An arginine near the end of a target helix stood out at this site on a DNA packaging protein, where it formed salt bridges with acidic side chains of the starting design, an 85-residue minibinder.

Target sequence: MTAFLEVDAELKRTLGFLPDDESLDPQSSARMDSILKAAELYVQNAIGKNDKFYQSDEIKPLYKLACFAITANWFNHPSSAPSSTTAMSLIGQMRGSFDLYESEDQKNGSTSECGSTKPSN

Starting design: QSFPYVHFSEKTLPFLVRLFKELKAESVKKFMEENKGASEDEFVRKARKFMQENSDNDDIQQLMVIVRFIFLTNKEFFLRLLRAL

Modelled complex:
């Protein structure tokens, strides 16, 4: 699975850290990076593997919002499972779009290898 | 000045409106109204305090992450969302 997001100033400010905030030391930044990677794995496992899908203009912002919500929950609540109603709702929306995207891709994207379970070439 | 690298699709707005209604997020809406004119750093500081004051409310925590992100990355969409709520 491919990581599409990075811990940057945008994420840090979304989590409530200012540029000169002393509470964001190198160890906290490393923990945030690990949590973000875990959030990306969680979301992609819940929806499905398809790198092009997550990079599409329609999906990328929803994917980013879901990952950031999970990261914030995990970062601020290390002892609880990520329980984000917003993240779960965004995953559900993306799952519906993913099913449609996979259906359209099979019809459209290649020479239509129906009747065979052959992997891509 | 133009939209930053984060573009929100037309589907995102009604989804967020529905989510706010389902979570009964009136205090988040009030926070958005009170702070819509703040600078980015001011918004971050005020949001952090608001979230600390509501630390046992998961709905507020979840929505405030989204609201803060939208404010920081697409202020025009933030205002559009607030108007729709």
């Amino acid at each position: 699975m491919t990581a599409f997001l990075e811990v940057d100033a945008e994420l840090k400010r979304t989590l409530g850290f200012l540029p000169d905030d002393e509470s964001l030391d190198p160890q906290s930044s490393a923990r945030m990076d690990s949590i973000l990677k875990a959030a990306e794995l969680y979301v992609q496992n819940a929806i499905g593997k398809n790198d092009k899908f997550y990079q599409s203009d329609e999906i990328k912002p929803l994917y980013k919002l879901a990952c950031f919500a999970i990261t914030a929950n995990w970062f601020n609540h290390p002892s609880s499972a990520p329980s984000s109603t917003t993240a779960m709702s965004l995953i559900g929306q993306m799952r519906g779009s993913f099913d449609l995207y996979e259906s359209e891709d099979q019809k459209n994207g290649s020479t239509s290898e129906c009747g065979s379970t052959k992997p891509s070439n | 000045q133009s939209f930053p690298y984060v573009h929100f699709s037309e589907k995102t707005l009604p989804f967020l409106v529905r989510l706010f209604k389902e979570l009964k997020a009136e205090s988040v809406k009030k926070f958005m109204e009170e702070n819509k004119g703040a600078s980015e750093d001011e918004f971050v500081r005020k949001a952090r305090k608001f979230m600390q004051e509501n630390s046992d409310n998961d709905d507020i925590q979840q929505l405030m992450v989204i609201v803060r992100f939208i404010f920081l990355t697409n202020k025009e969409f933030f205002l559009r969302l607030l108007r729709a709520l």

All structures were computer models, and every effect on binding was predicted from them rather than measured.

## Variant 1: Arg68

Mutating binder arginine 68 to valine, in helix 4, gave a large predicted gain. The arginine had lain against target Thr14 and Leu15 and hydrogen-bonded to the Thr14 backbone; valine kept only the packing against Thr14. Elsewhere, binder Arg48 settled onto target Gly16 and Phe17, and binder Ser55 gained a backbone hydrogen bond to target His77. A compact side chain may have let the surrounding surfaces fit more closely. This variant became the baseline.

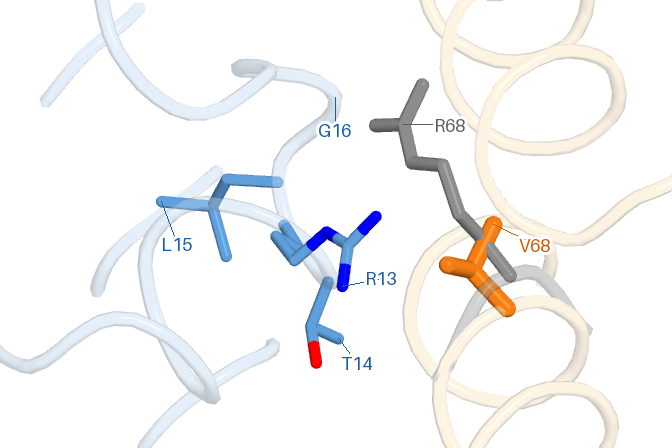
Arginine 68 (gray) to valine (orange), with target Arg13, Thr14, Leu15 and Gly16 in blue. Dashes in these pictures mark polar contacts in a single prediction; the description keeps to bonds found in a majority of the models.

## Variant 2: Asp59

Changing aspartate 59 to alanine, also in helix 4, caused a large predicted loss. Aspartate had hydrogen-bonded to the backbone of target Thr85, whereas alanine made no lasting contact. Binder Leu19 also lost target Thr86, and binder Ser55 lost target His77, suggesting that the carboxylate anchored a wider region. Asp59 was kept.

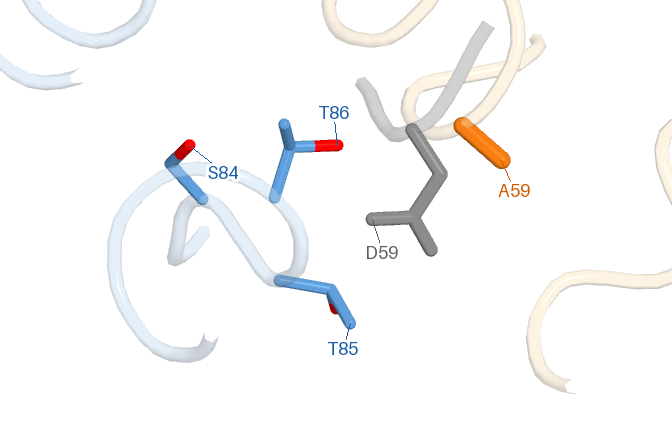
Aspartate 59 to alanine, with target Ser84, Thr85 and Thr86.

## Variant 3: Asp58

The helix 4 mutation of aspartate 58 to glutamine performed about like the baseline in silico. Aspartate had only grazed the target, while glutamine rested against target Asn73 and His77 and hydrogen-bonded to Ser80. Binder Gln61 also gained a hydrogen bond to target His77. The added contacts brought no evident advantage, and the mutation was dropped.

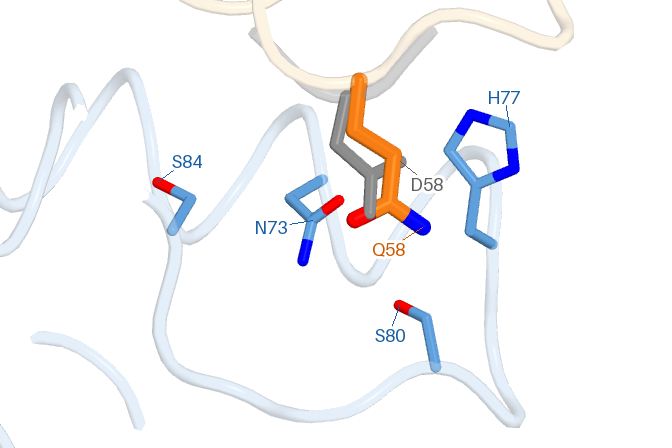
Aspartate 58 to glutamine, with target Asn73, His77, Ser80 and Ser84.

## Variant 4: Leu63

Shortening leucine 63 to valine in helix 4 left predicted binding essentially unchanged. Both side chains merely brushed target Thr86, so this position probably contributed little directly. Leucine stayed.

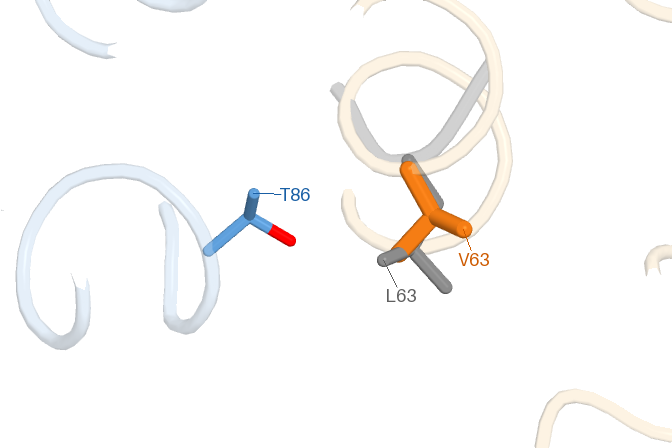
Leucine 63 to valine, beside target Thr86.

## Variant 5: Arg48

With arginine 48 changed to glutamate in helix 3, the design was expected to be a much weaker binder. Arginine had engaged a target loop, lying across Gly16 and Phe17 with a salt bridge to Asp21 and a hydrogen bond to Ser23. The variant could not be placed reliably on the target. Losing those interactions and bringing a negative charge near Asp21 were plausible causes. The baseline stood.

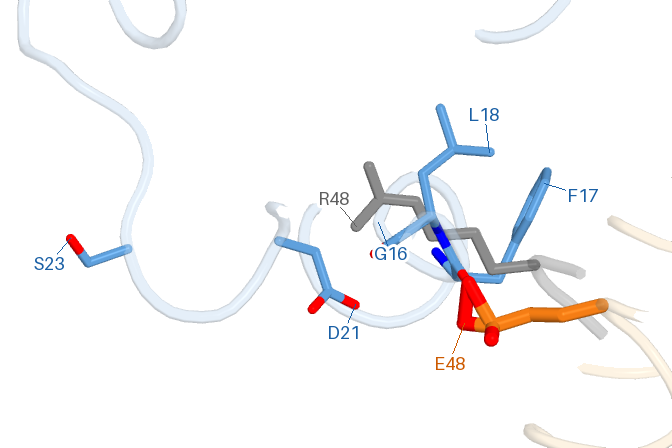
Arginine 48 to glutamate, with target Gly16, Phe17, Asp21 and Ser23.

## Variant 6: Gln62

Mutating glutamine 62 to isoleucine in helix 4 produced a large predicted loss. Isoleucine preserved contact with target Ala69 and Thr86 but could not form glutamine's hydrogen bonds to Ser84 and the Ala87 backbone. Nonpolar packing alone seemed insufficient here, and glutamine was retained.

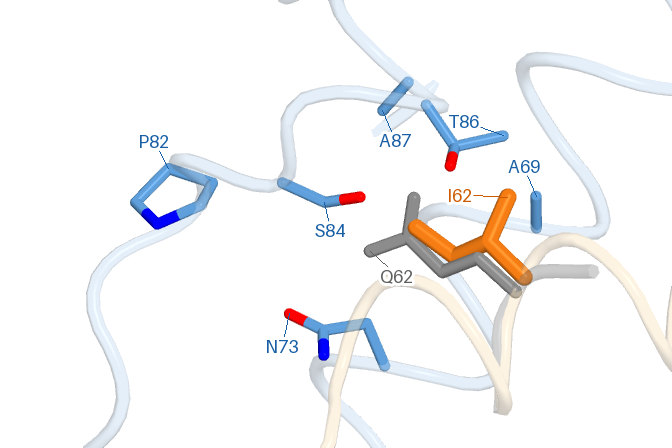
Glutamine 62 to isoleucine, with target Ala69, Ser84, Thr86 and Ala87.

## Variant 7: Val68

The variant taking valine 68 to lysine underperformed heavily in silico. Valine had sat against target Thr14, while lysine yielded no dependable bound arrangement. Both lysine and arginine fared far worse than valine, suggesting that long, positive side chains suited this spot poorly, perhaps because target Arg13 lay nearby. Valine remained.

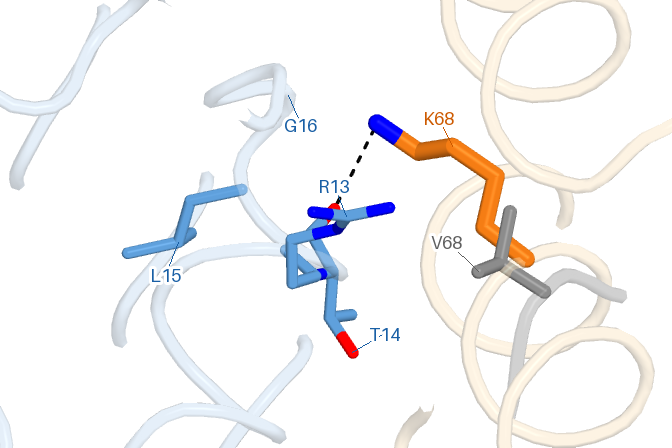
Valine 68 to lysine, with target Arg13, Thr14, Leu15 and Gly16.

## Variant 8: Ala38

Enlarging alanine 38 to leucine, in a binder loop, made no appreciable predicted difference. Neither residue contacted the target consistently, so the extra hydrophobic surface apparently had no partner. The mutation was not kept.

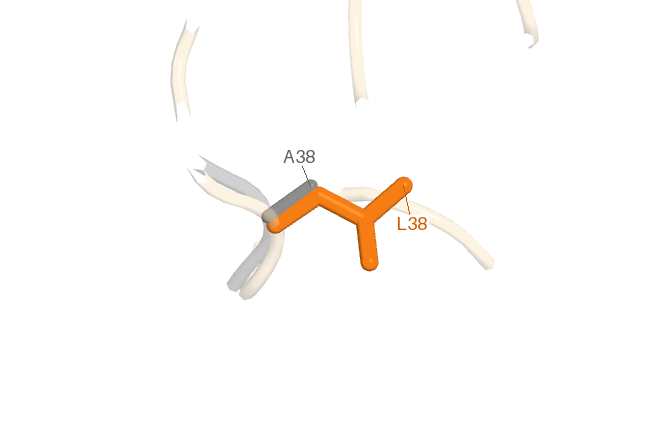
Alanine 38 to leucine, with no target residue close enough to draw.

## Variant 9: Asp41

A large predicted loss followed the mutation of aspartate 41 to tryptophan in helix 3. Aspartate had formed a salt bridge with target Arg13 and leaned on Leu18. The bulky indole may not have fitted there, although the modelled complex was too uncertain to show this. The baseline was unchanged.

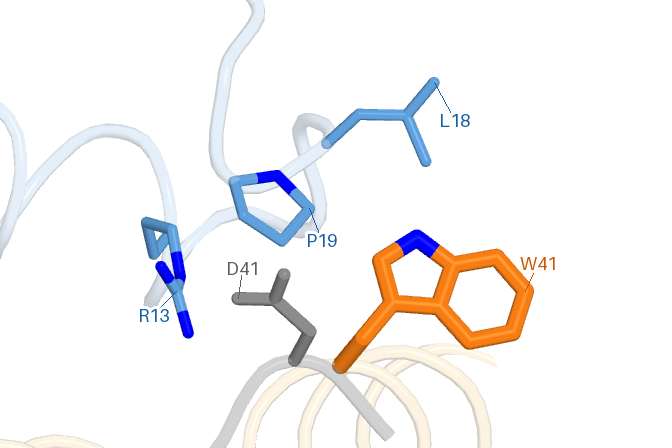
Aspartate 41 to tryptophan, with target Arg13, Leu18 and Pro19.

## Variant 10: Arg45

Changing arginine 45 to lysine in helix 3 was roughly neutral in silico. The swap preserved both the positive charge and a marginal contact with target Leu18. Arginine stayed.

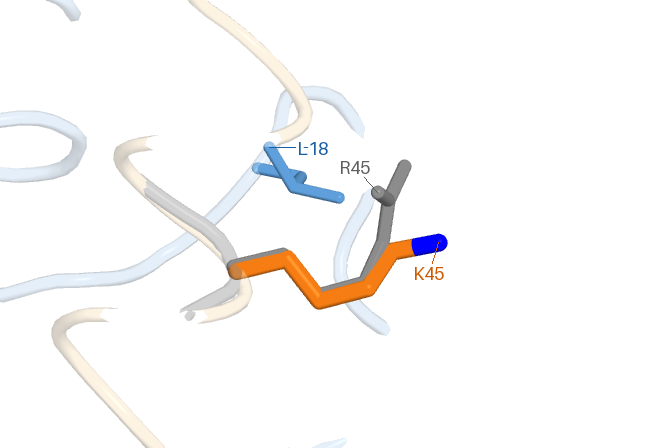
Arginine 45 to lysine, beside target Leu18.

## Variant 11: Arg48

Mutating arginine 48 to isoleucine was expected to give a much weaker binder. Isoleucine lost the links to target Phe17, Asp21 and Ser23 and only skimmed Arg13, Thr14 and Gly16. The binder shifted: its Phe3 left target Ala9, Glu10 and Arg13 for target Phe4, and its Ser2 met target Glu6. Together with the glutamate result, this suggested that arginine's reach and charge helped position the binder. Arg48 was retained.

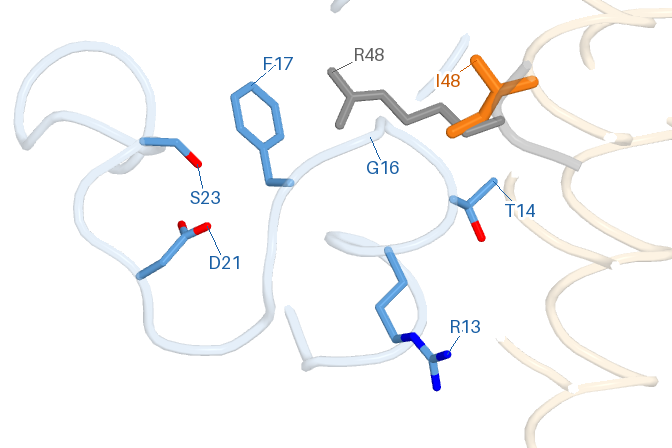
Arginine 48 to isoleucine, with target Arg13, Thr14, Gly16, Phe17, Asp21 and Ser23.

## Variant 12: Asp41

The mutation of aspartate 41 to glutamine outperformed the baseline in silico. Glutamine stayed against target Leu18 but gave up the salt bridge to Arg13, so the contacts did not explain the gain. The charge seemed dispensable, making bulk the likelier problem with tryptophan. This design, carrying Val68 and Gln41, became the baseline.

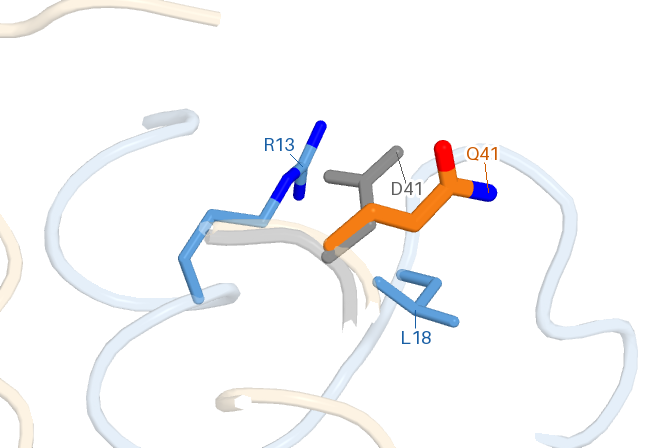
Aspartate 41 to glutamine, with target Arg13 and Leu18.

## Variant 13: Gln1

Shortening glutamine 1 to asparagine, at the binder's amino terminus, led to a large predicted loss. The hydrogen bond to target Arg13 disappeared, leaving faint contact with target Ala3 and Phe4. As the binder moved, its Phe3 again traded target Ala9, Glu10 and Arg13 for Phe4, while its Ser2 reached target Glu6 and its Val6 reached target Lys64. Glutamine's extra length may have held the terminal loop in place. Gln1 was kept.

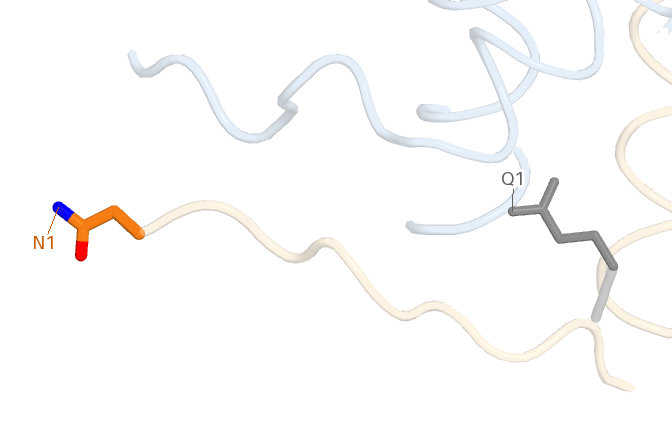
Glutamine 1 to asparagine, with the old binder laid onto the new pose and no target residue close enough to draw.

## Variant 14: Gln62

With glutamine 62 changed to histidine, the design underperformed by a wide margin in silico. In this baseline, glutamine hydrogen-bonded to target Ser84 and rested on Thr86. Histidine kept both interactions and added contact with target Ala69 and Asn73, leaving no obvious cause for the loss. Its rigid ring may have fitted less comfortably. Glutamine stayed.

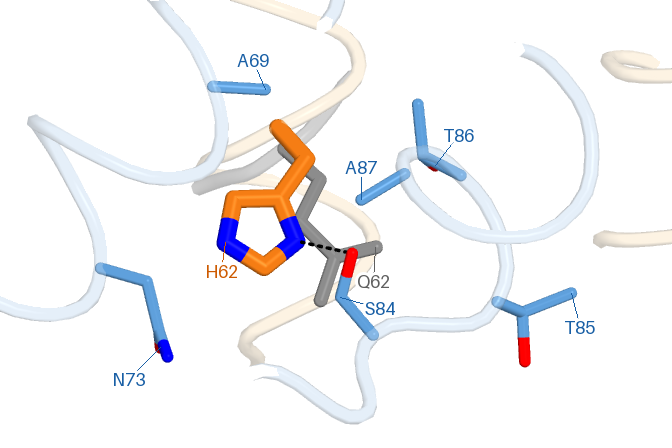
Glutamine 62 to histidine, with target Ala69, Asn73, Ser84 and Thr86.

## Variant 15: Gln62

Converting glutamine 62 to glutamate brought a large predicted loss. Glutamate nevertheless touched target Ala69, Asn73, Ser84 and Thr86, keeping the Ser84 hydrogen bond and adding others to Asn73 and the Ala87 backbone. The cost of burying a charge may have outweighed them. Across the replacements tried, this site appeared to prefer a flexible, neutral amide, and Gln62 remained.

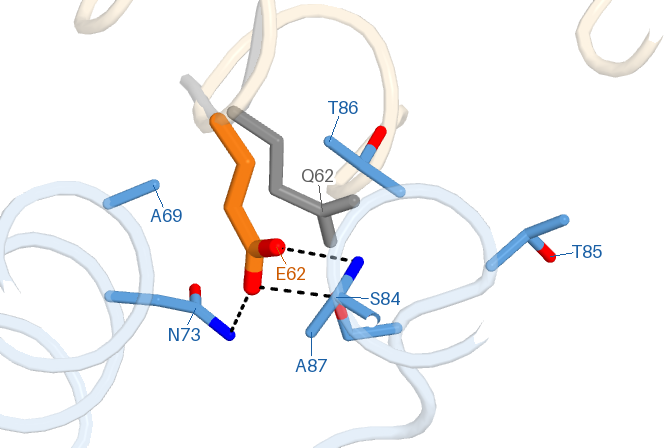
Glutamine 62 to glutamate, with target Ala69, Asn73, Ser84, Thr86 and Ala87.

## Variant 16: Gln61

Converting glutamine 61 to glutamate in helix 4 brought a predicted gain. Its hydrogen bond moved from target Asn76 to His77, a plausible partner for a carboxylate. Binder Asp58 gained a hydrogen bond to target Asn73, and binder Asp59 added packing against target Thr85 and a backbone hydrogen bond to Thr86, although binder Ile66 lost contact with Thr86. The rearranged polar network may have accounted for the improvement, and the mutation was kept.

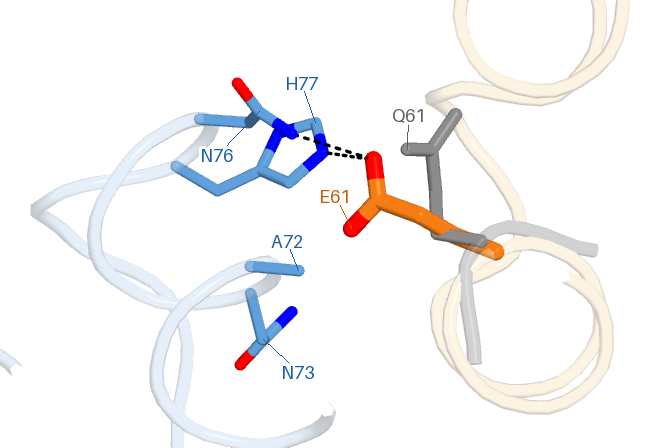
Glutamine 61 to glutamate, with target Ala72, Asn73, Asn76 and His77.

## The resulting design

The best design combined arginine 68 to valine, aspartate 41 to glutamine and glutamine 61 to glutamate. It was expected to be a much stronger binder than the start, and its interface was modelled with confidence.

Final sequence: QSFPYVHFSEKTLPFLVRLFKELKAESVKKFMEENKGASEQEFVRKARKFMQENSDNDDIEQLMVIVVFIFLTNKEFFLRLLRAL

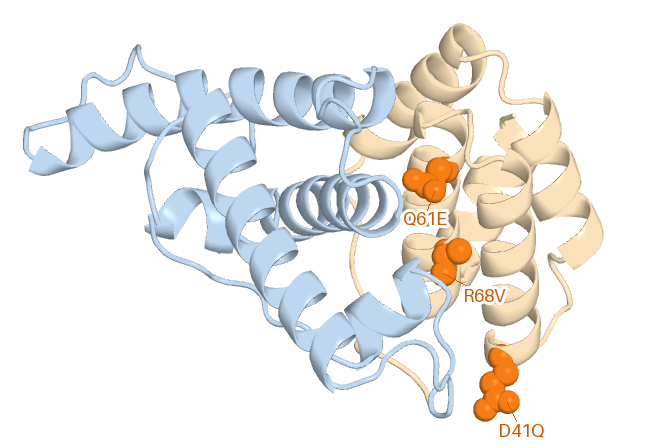
The final complex, with the target pale blue, the binder pale orange and the side chains that differ from the start as orange spheres.

## What the predictions favored

Along the target stretch from Arg13 to Ser23, the predictions favored arginine at binder position 48 to reach target Asp21, compact valine at 68 against target Thr14, and glutamine at 41 beside target Leu18. Glutamine at position 1 appeared to help keep binder Phe3 on the adjoining target helix.

Across the site, they favored specific polar groups: binder Asp59 at the backbone of target Thr85 and Thr86, neutral Gln62 at target Ser84 and Ala87, and Glu61 at target His77. Binder Phe15, Val65, Ile66 and Phe69 covered a hydrophobic target surface including Leu65, Phe68 and Leu90, though these positions were never varied.

The mutations tried at binder positions 38, 45, 58 and 63 made little difference, and extra contacts alone did not ensure a predicted gain. The predictions argued against long positive side chains at 68, tryptophan at 41, a shorter amide at 1, and giving up Arg48, Asp59 or Gln62.